Engineer: The target is a DUF3303 domain-containing protein from Alphaproteobacteria: MFYSAVDQTIREWTDANVKALFLEWADAEARFCYLSSPQGECYQISIEAPENELVRVHVFAVETLDDMEAHLEWFVPVSQLTAALDTAKKTISECLWRREPLKVE

The starting nanobody, numbered sequentially, is: QVQLVESGGGLVQVGGSLRLSCVVSGSISSNNVMGWYRQAPGKRREMVADINSRGDADYAGSVKGRFTISRDNAKKTSYLQMNNVKPEDTGVYYCRLLASGFYWGQGTQVTVSS

Predicted complex (target, then binder):
């Protein structure tokens, strides 16, 4: 499976929702971007190339290396990739991955 | 290989101004996001501002209207102009680069005195 099956969806979503789309990780082909929570925590959203018409979306916190519960993933049909990315953004924006929001004073 | 060096930190009076700079050395793609984070004693590191290579910037609510992030792509440098500083702005300010890797500077201290 190739990224070409999902690249239009990825580019359209990232153009509307994030500051940059990155296409390479450690010299390997990739698709990922970064998004900050309202609390200022940075998360990576990565999209793997489709396999068997399923695509994996993975989210992890890049600033909380010891917080293993900050890793979330979705496996969805290619046709539902936009909805999965919207869900990932909502999860980050609302801090729904089981970390308590910081109290702002 | 890729290194980020902050400068411009120091002591500043409440209501004053300070300008931080971050220079990236090494080979990086032009498509990247440069940012500034800060950490006060006993608190976790928080985002202050970031800016993509096209100049689209975002700010933490606590600094919006007082701080301005900018960048010079030819010099591979980001700037954080801090105006009307407050005691809560005291902390270590870190430059960050997001690209095909994730990089931090060593930090520069900003201390706001009354």

Analyst: Every structure and binding outcome here is predicted from modeled complexes, not measured.

Engineer: The first round is N52Y. In CDR2, Asn52 rests against the target's Lys19 and hydrogen-bonds to its backbone. True or false: predicted binding changes very little.

Analyst: False; it deteriorates. Tyrosine touches the target's Lys19 and Ala20 but loses the hydrogen bond, and the binder's Val33 and Asp50 lose Lys19. The ring probably disrupts that cluster.

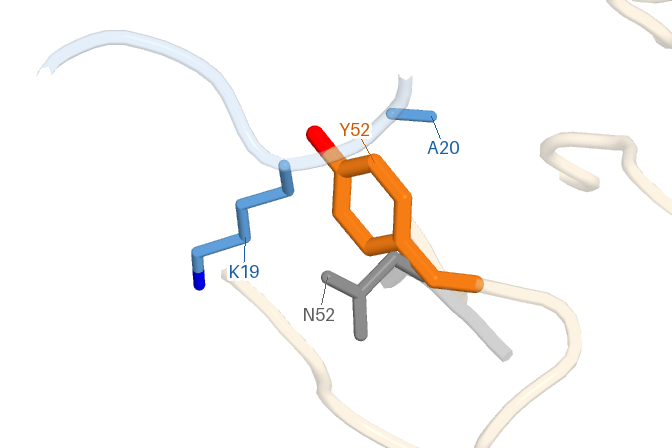
N52Y beside the target's Lys19 and Ala20, with the old side chain gray, the new one orange and target residues blue. Here and below, any dashes link polar atoms that lie close in one sampled model; only those that persist from model to model count as bonds in the text.

Engineer: Asp50, also in CDR2, forms a salt bridge with the target's Lys19. Would D50E be worth keeping?

Analyst: Not especially; predicted binding barely changes. Glutamate gives up the bridge and only grazes the target's Ser36. Retaining a negative charge nearby may be enough.

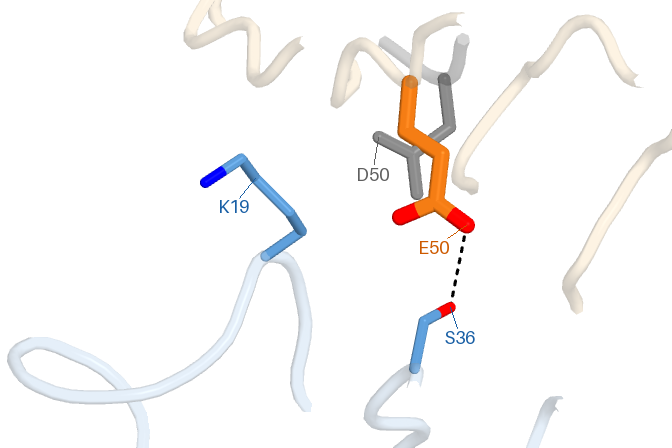
D50E with the target's Lys19 and Ser36.

Engineer: Val33 in CDR1 lies against the target's Lys19. Would you keep V33Y or drop it?

Analyst: Drop it; predicted binding suffers badly. No reliable bound arrangement emerges, so crowding by the ring is only a guess.

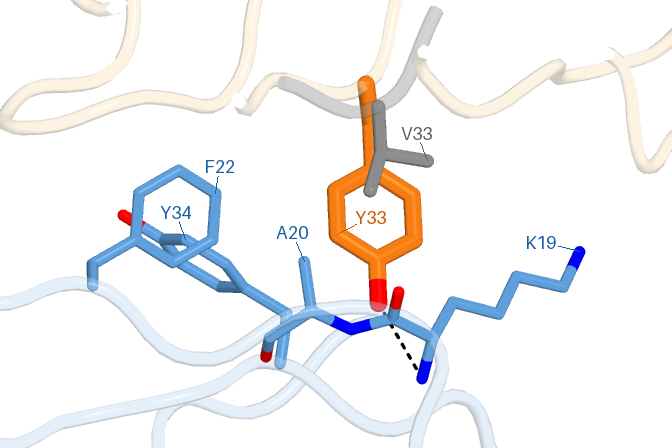
V33Y with the target's Lys19, Ala20, Phe22 and Tyr34.

Engineer: Would D50Q, at the aspartate paired with the target's Lys19, hurt binding?

Analyst: Yes, it's predicted to hurt. Neutral glutamine still touches that lysine but cannot form a salt bridge. Since the similarly sized glutamate is tolerated, charge seems to matter.

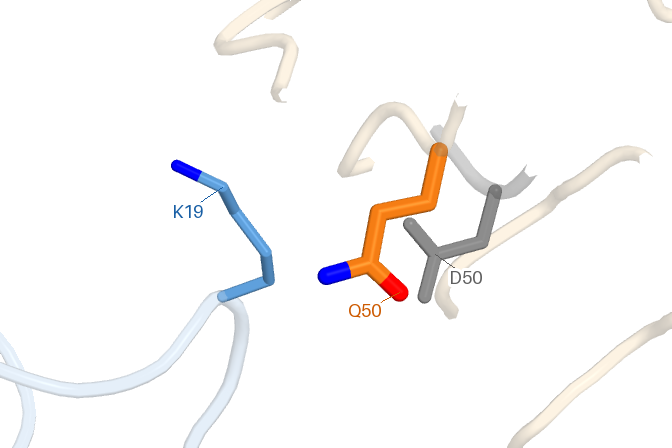
D50Q with the target's Lys19.

Engineer: Asn31 in CDR1 hydrogen-bonds to the backbone of the target's Leu21. True or false: N31Y changes predicted binding very little.

Analyst: False; it deteriorates sharply, with no dependable placement of the binder. Tyrosine plausibly cannot reproduce the small amide's close approach to the backbone.

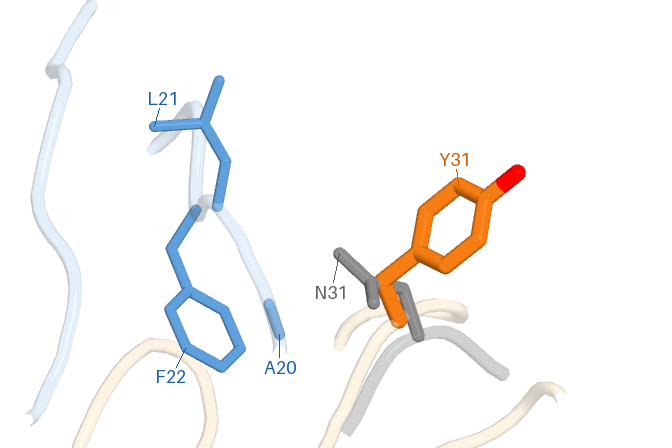
N31Y with the target's Ala20, Leu21 and Phe22.

Engineer: Arg54 in CDR2 only brushes the target's Lys19. Is R54I worth adopting?

Analyst: Not especially; predicted binding stays about level. Isoleucine makes no lasting contact, suggesting a peripheral position.

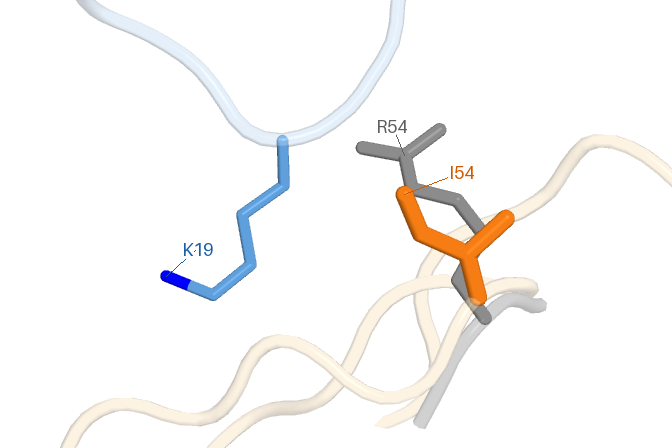
R54I with the target's Lys19.

Engineer: Leu98 in CDR3 sits against Tyr34 on a target strand. Keep L98Q or drop it?

Analyst: Drop it; predicted binding suffers. Glutamine retains the contact, and the binder's Tyr37 and Arg96 gain hydrogen bonds to the target's Ser36. Even so, the aromatic ring apparently prefers a nonpolar partner.

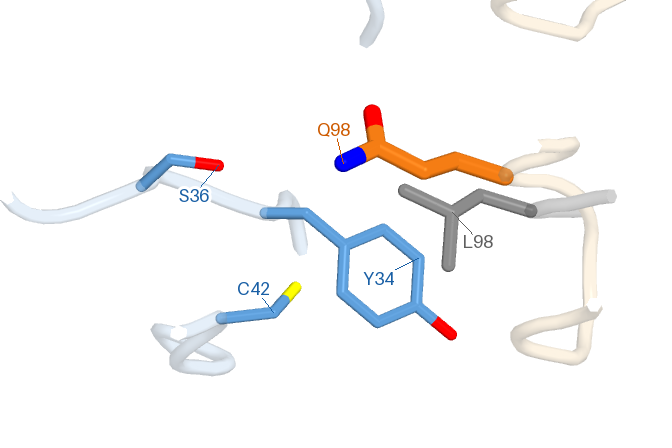
L98Q with the target's Tyr34, Ser36 and Cys42.

Engineer: Would V33D hurt, replacing the valine that leans on the target's Lys19?

Analyst: Yes, it's predicted to hurt severely, leaving no trustworthy complex. Opposite charges alone don't suffice. Taken with the tyrosine result, this suggests a need for something compact and nonpolar against the lysine's carbon chain.

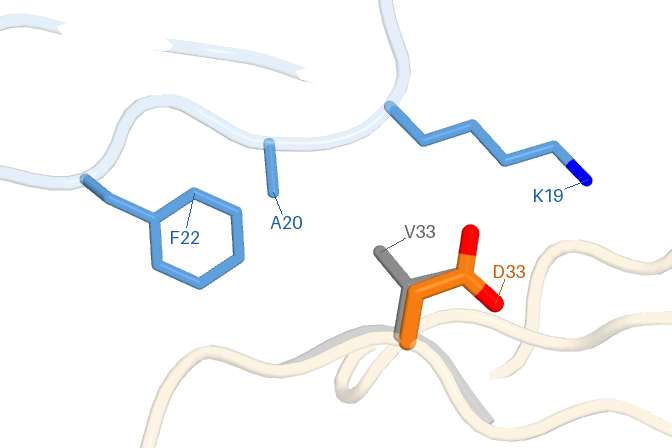
V33D with the target's Lys19, Ala20 and Phe22.

Engineer: Phe102 in CDR3 contacts the target's Val62. True or false: F102M changes predicted binding very little.

Analyst: False; it improves, so F102M enters the parent sequence. Methionine reaches the target's Cys42, Val62 and Glu63, although the binder's Ser100 loses its hydrogen bond to the backbone of the target's Glu24. A flexible nonpolar chain probably fits this patch better than a rigid ring.

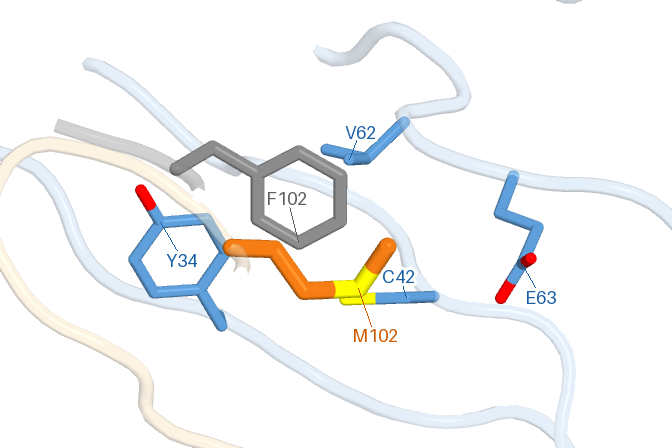
F102M with the target's Tyr34, Cys42, Val62 and Glu63.

Engineer: In this parent sequence, Arg96 in CDR3 hydrogen-bonds to the target's Ser36. Would R96L be worth keeping?

Analyst: No, predicted binding declines steeply. Leucine finds no stable contact, and gains elsewhere, including a salt bridge from the binder's Arg44 to the target's Glu41, don't compensate. Arginine's reach and polar tip likely matter.

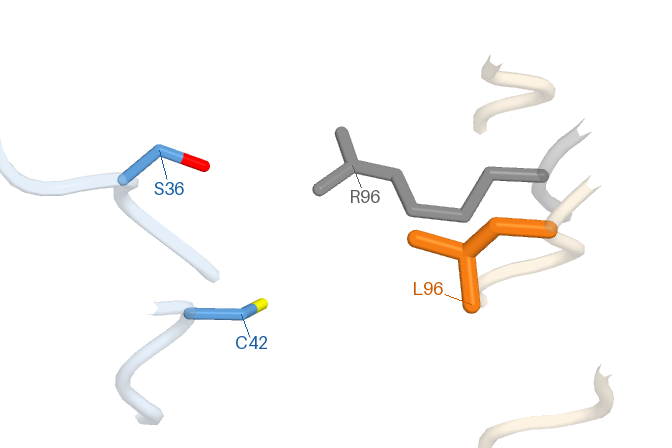
R96L with the target's Ser36 and Cys42.

Engineer: N52E replaces the asparagine bonded to the backbone of the target's Lys19. Keep it or drop it?

Analyst: Drop it; predicted binding suffers greatly, and the binder has no convincing docked position. Glutamate is longer and cannot donate a hydrogen bond. Both replacements here suggest that asparagine's precise fit counts.

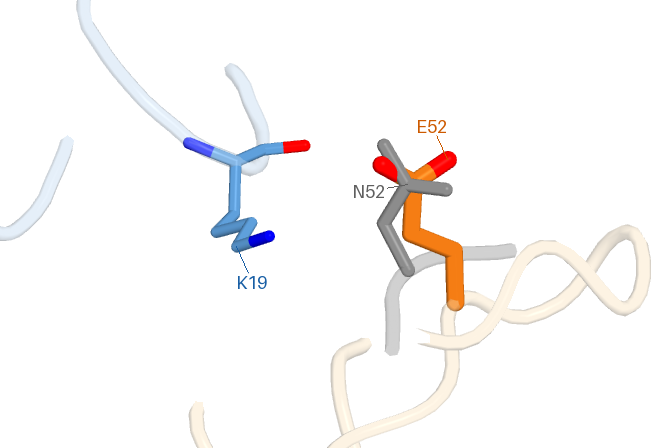
N52E with the target's Lys19.

Engineer: This round pairs D56E with A99G. Asp56 in CDR2 skims the target's Lys19, while Ala99 in CDR3 hydrogen-bonds through its backbone to the target's Tyr34. Would the pair hurt?

Analyst: No, it should help, according to the predictions, and both edits join the parent sequence. Each position keeps its contact. In the binder's framework, Tyr37 gains the target's Gln39 and Gly40, and Met47 forms a backbone hydrogen bond with the target's Pro38. The binder may settle differently, but neither edit can be credited alone.

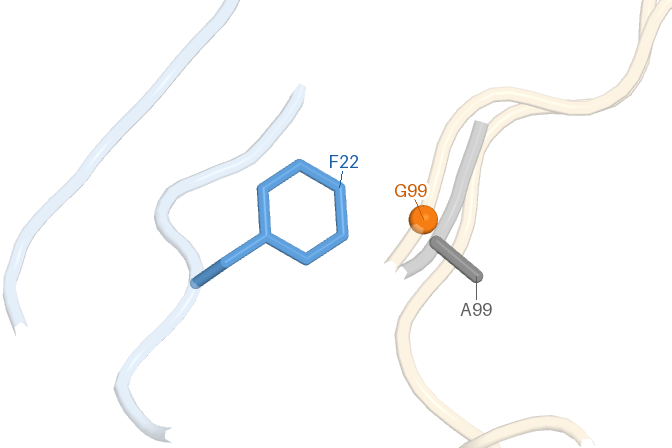
A99G with the target's Phe22.

Engineer: Met102 now touches the target's Cys42, Val62 and Glu63. True or false: M102H changes predicted binding very little.

Analyst: False; it deteriorates sharply. Histidine hydrogen-bonds to the target's Tyr34 and keeps Val62, but loses Cys42 and Glu63, while framework contacts with the target's Gln39 and Gly40 fall away. A polar ring seems poorly suited to this patch.

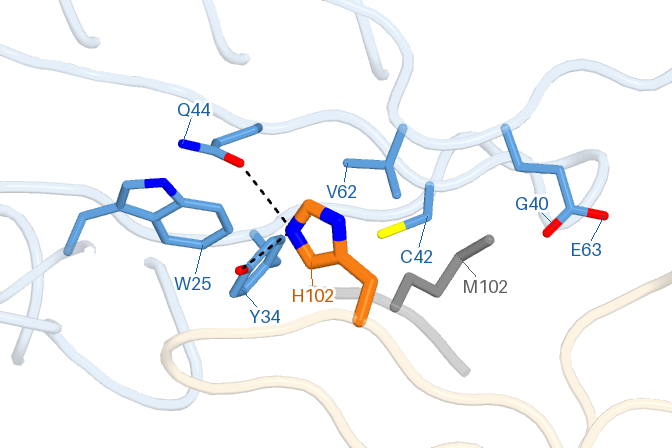
M102H with the target's Trp25, Tyr34, Gly40, Cys42, Gln44, Val62 and Glu63.

Engineer: Ser100 in CDR3 lightly touches the target's Trp25, Phe32 and Tyr34. Would S100P be worth keeping?

Analyst: Yes, predicted binding improves, and it joins the parent sequence. Proline nestles against the target's Phe22, Trp25 and Phe32. The binder's Ser29 also gains the target's Phe22, though Gly99 loses its backbone hydrogen bond. Proline's nonpolar ring likely suits these aromatics and may stiffen the loop.

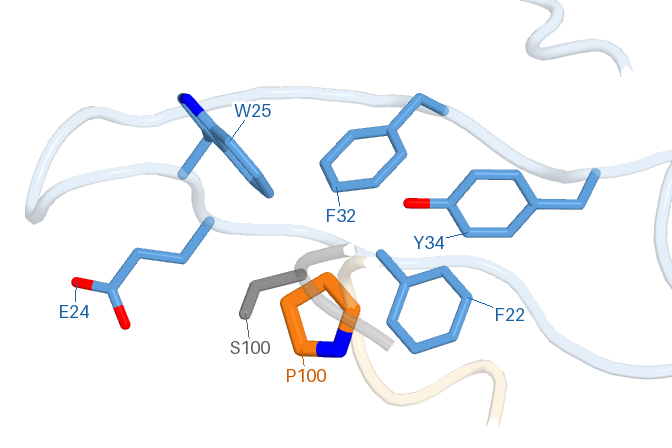
S100P with the target's Phe22, Glu24, Trp25, Phe32 and Tyr34.

Engineer: Asp50 still bridges to the target's Lys19. Keep D50Y or drop it?

Analyst: Drop it; predicted binding suffers heavily, with no credible binding geometry. Tyrosine removes the charge, as glutamine does, and its bulk probably adds a further penalty.

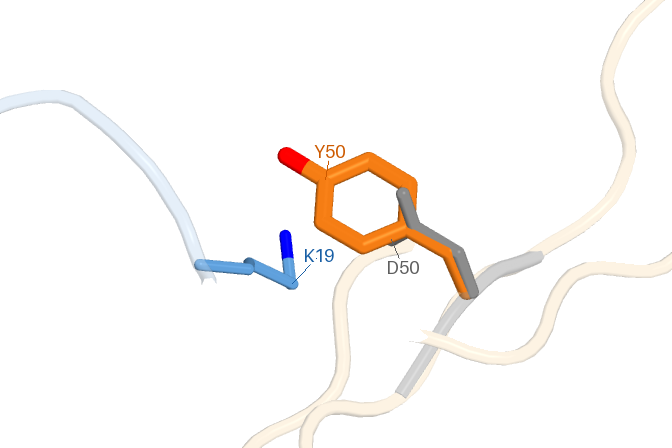
D50Y laid onto the parent sequence's pose, with the target's Lys19.

Engineer: Gly101 in CDR3 makes a backbone hydrogen bond to the target's Tyr34. Would G101W hurt?

Analyst: Yes, it's predicted to hurt a lot. Tryptophan meets the target's Trp25, and the bond to Tyr34 shifts to the binder's Pro100, but the binder's Ser29 and Tyr37 lose contacts. The large side chain may reshape the loop and tilt the binder.

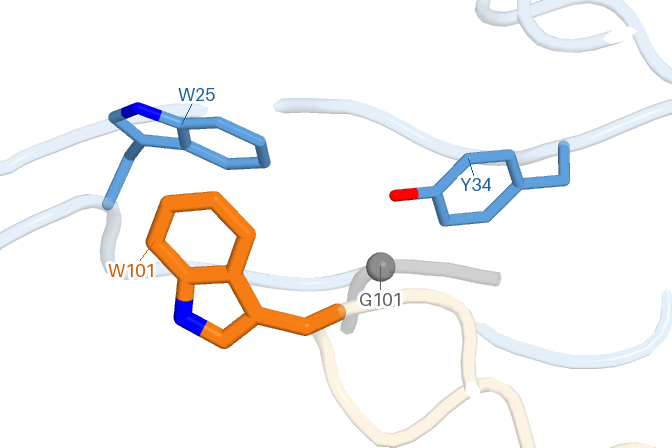
G101W with the target's Trp25 and Tyr34.

Engineer: Consider S29D with R54S. Ser29 in CDR1 rests on the target's Phe22, and Arg54 grazes the target's Asp15 and Lys19. True or false: predicted binding changes very little.

Analyst: False; it deteriorates. Neither new residue holds a contact, and framework contacts with the target's Pro38 and Gln39 are lost. Aspartate may be unwelcome beside phenylalanine, but the two edits' effects can't be separated.

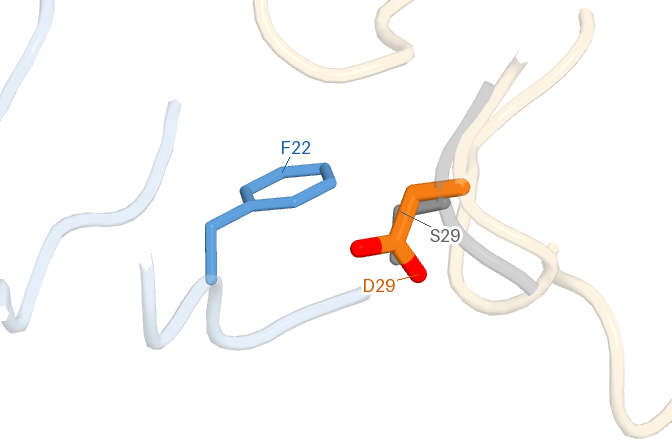
S29D with the target's Phe22.

Engineer: Which design comes out best overall?

Analyst: The one carrying F102M, D56E, A99G and S100P, with a confidently modeled interface and far better predicted binding than the start: QVQLVESGGGLVQVGGSLRLSCVVSGSISSNNVMGWYRQAPGKRREMVADINSRGEADYAGSVKGRFTISRDNAKKTSYLQMNNVKPEDTGVYYCRLLGPGMYWGQGTQVTVSS

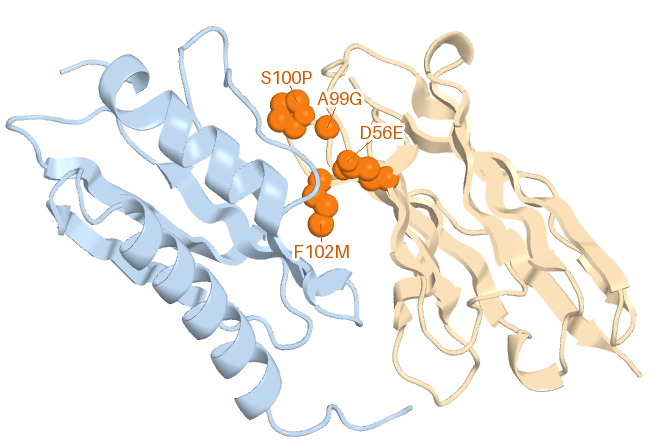
The whole final complex, with the target pale blue, the binder pale orange and side chains differing from the start as orange spheres.

Engineer: What does this target want from a binder?

Analyst: Around the target's Lys19, the predictions favor compact, nonpolar Val33, an acidic residue at binder position 50, and Asn52 bonding to the backbone. The binder's Asp58 adds another salt bridge, though no edit tests it, and Asn31 holds the backbone of the target's Leu21.

In CDR3, they favor nonpolar surfaces: Leu98 on the target's Tyr34, Pro100 against its Phe22, Trp25 and Phe32, and flexible Met102 across its Cys42, Val62 and Glu63. The binder's Arg96 supplies long-reaching hydrogen bonds to the target's Ser36 and Gly40, while the framework lies along the target's loop at Pro38 and Gln39.

They disfavor bulky aromatics at binder positions 31, 33, 50, 52 and 101, acids at 33 and 52, polar replacements at 98 and 102, and leucine in place of Arg96.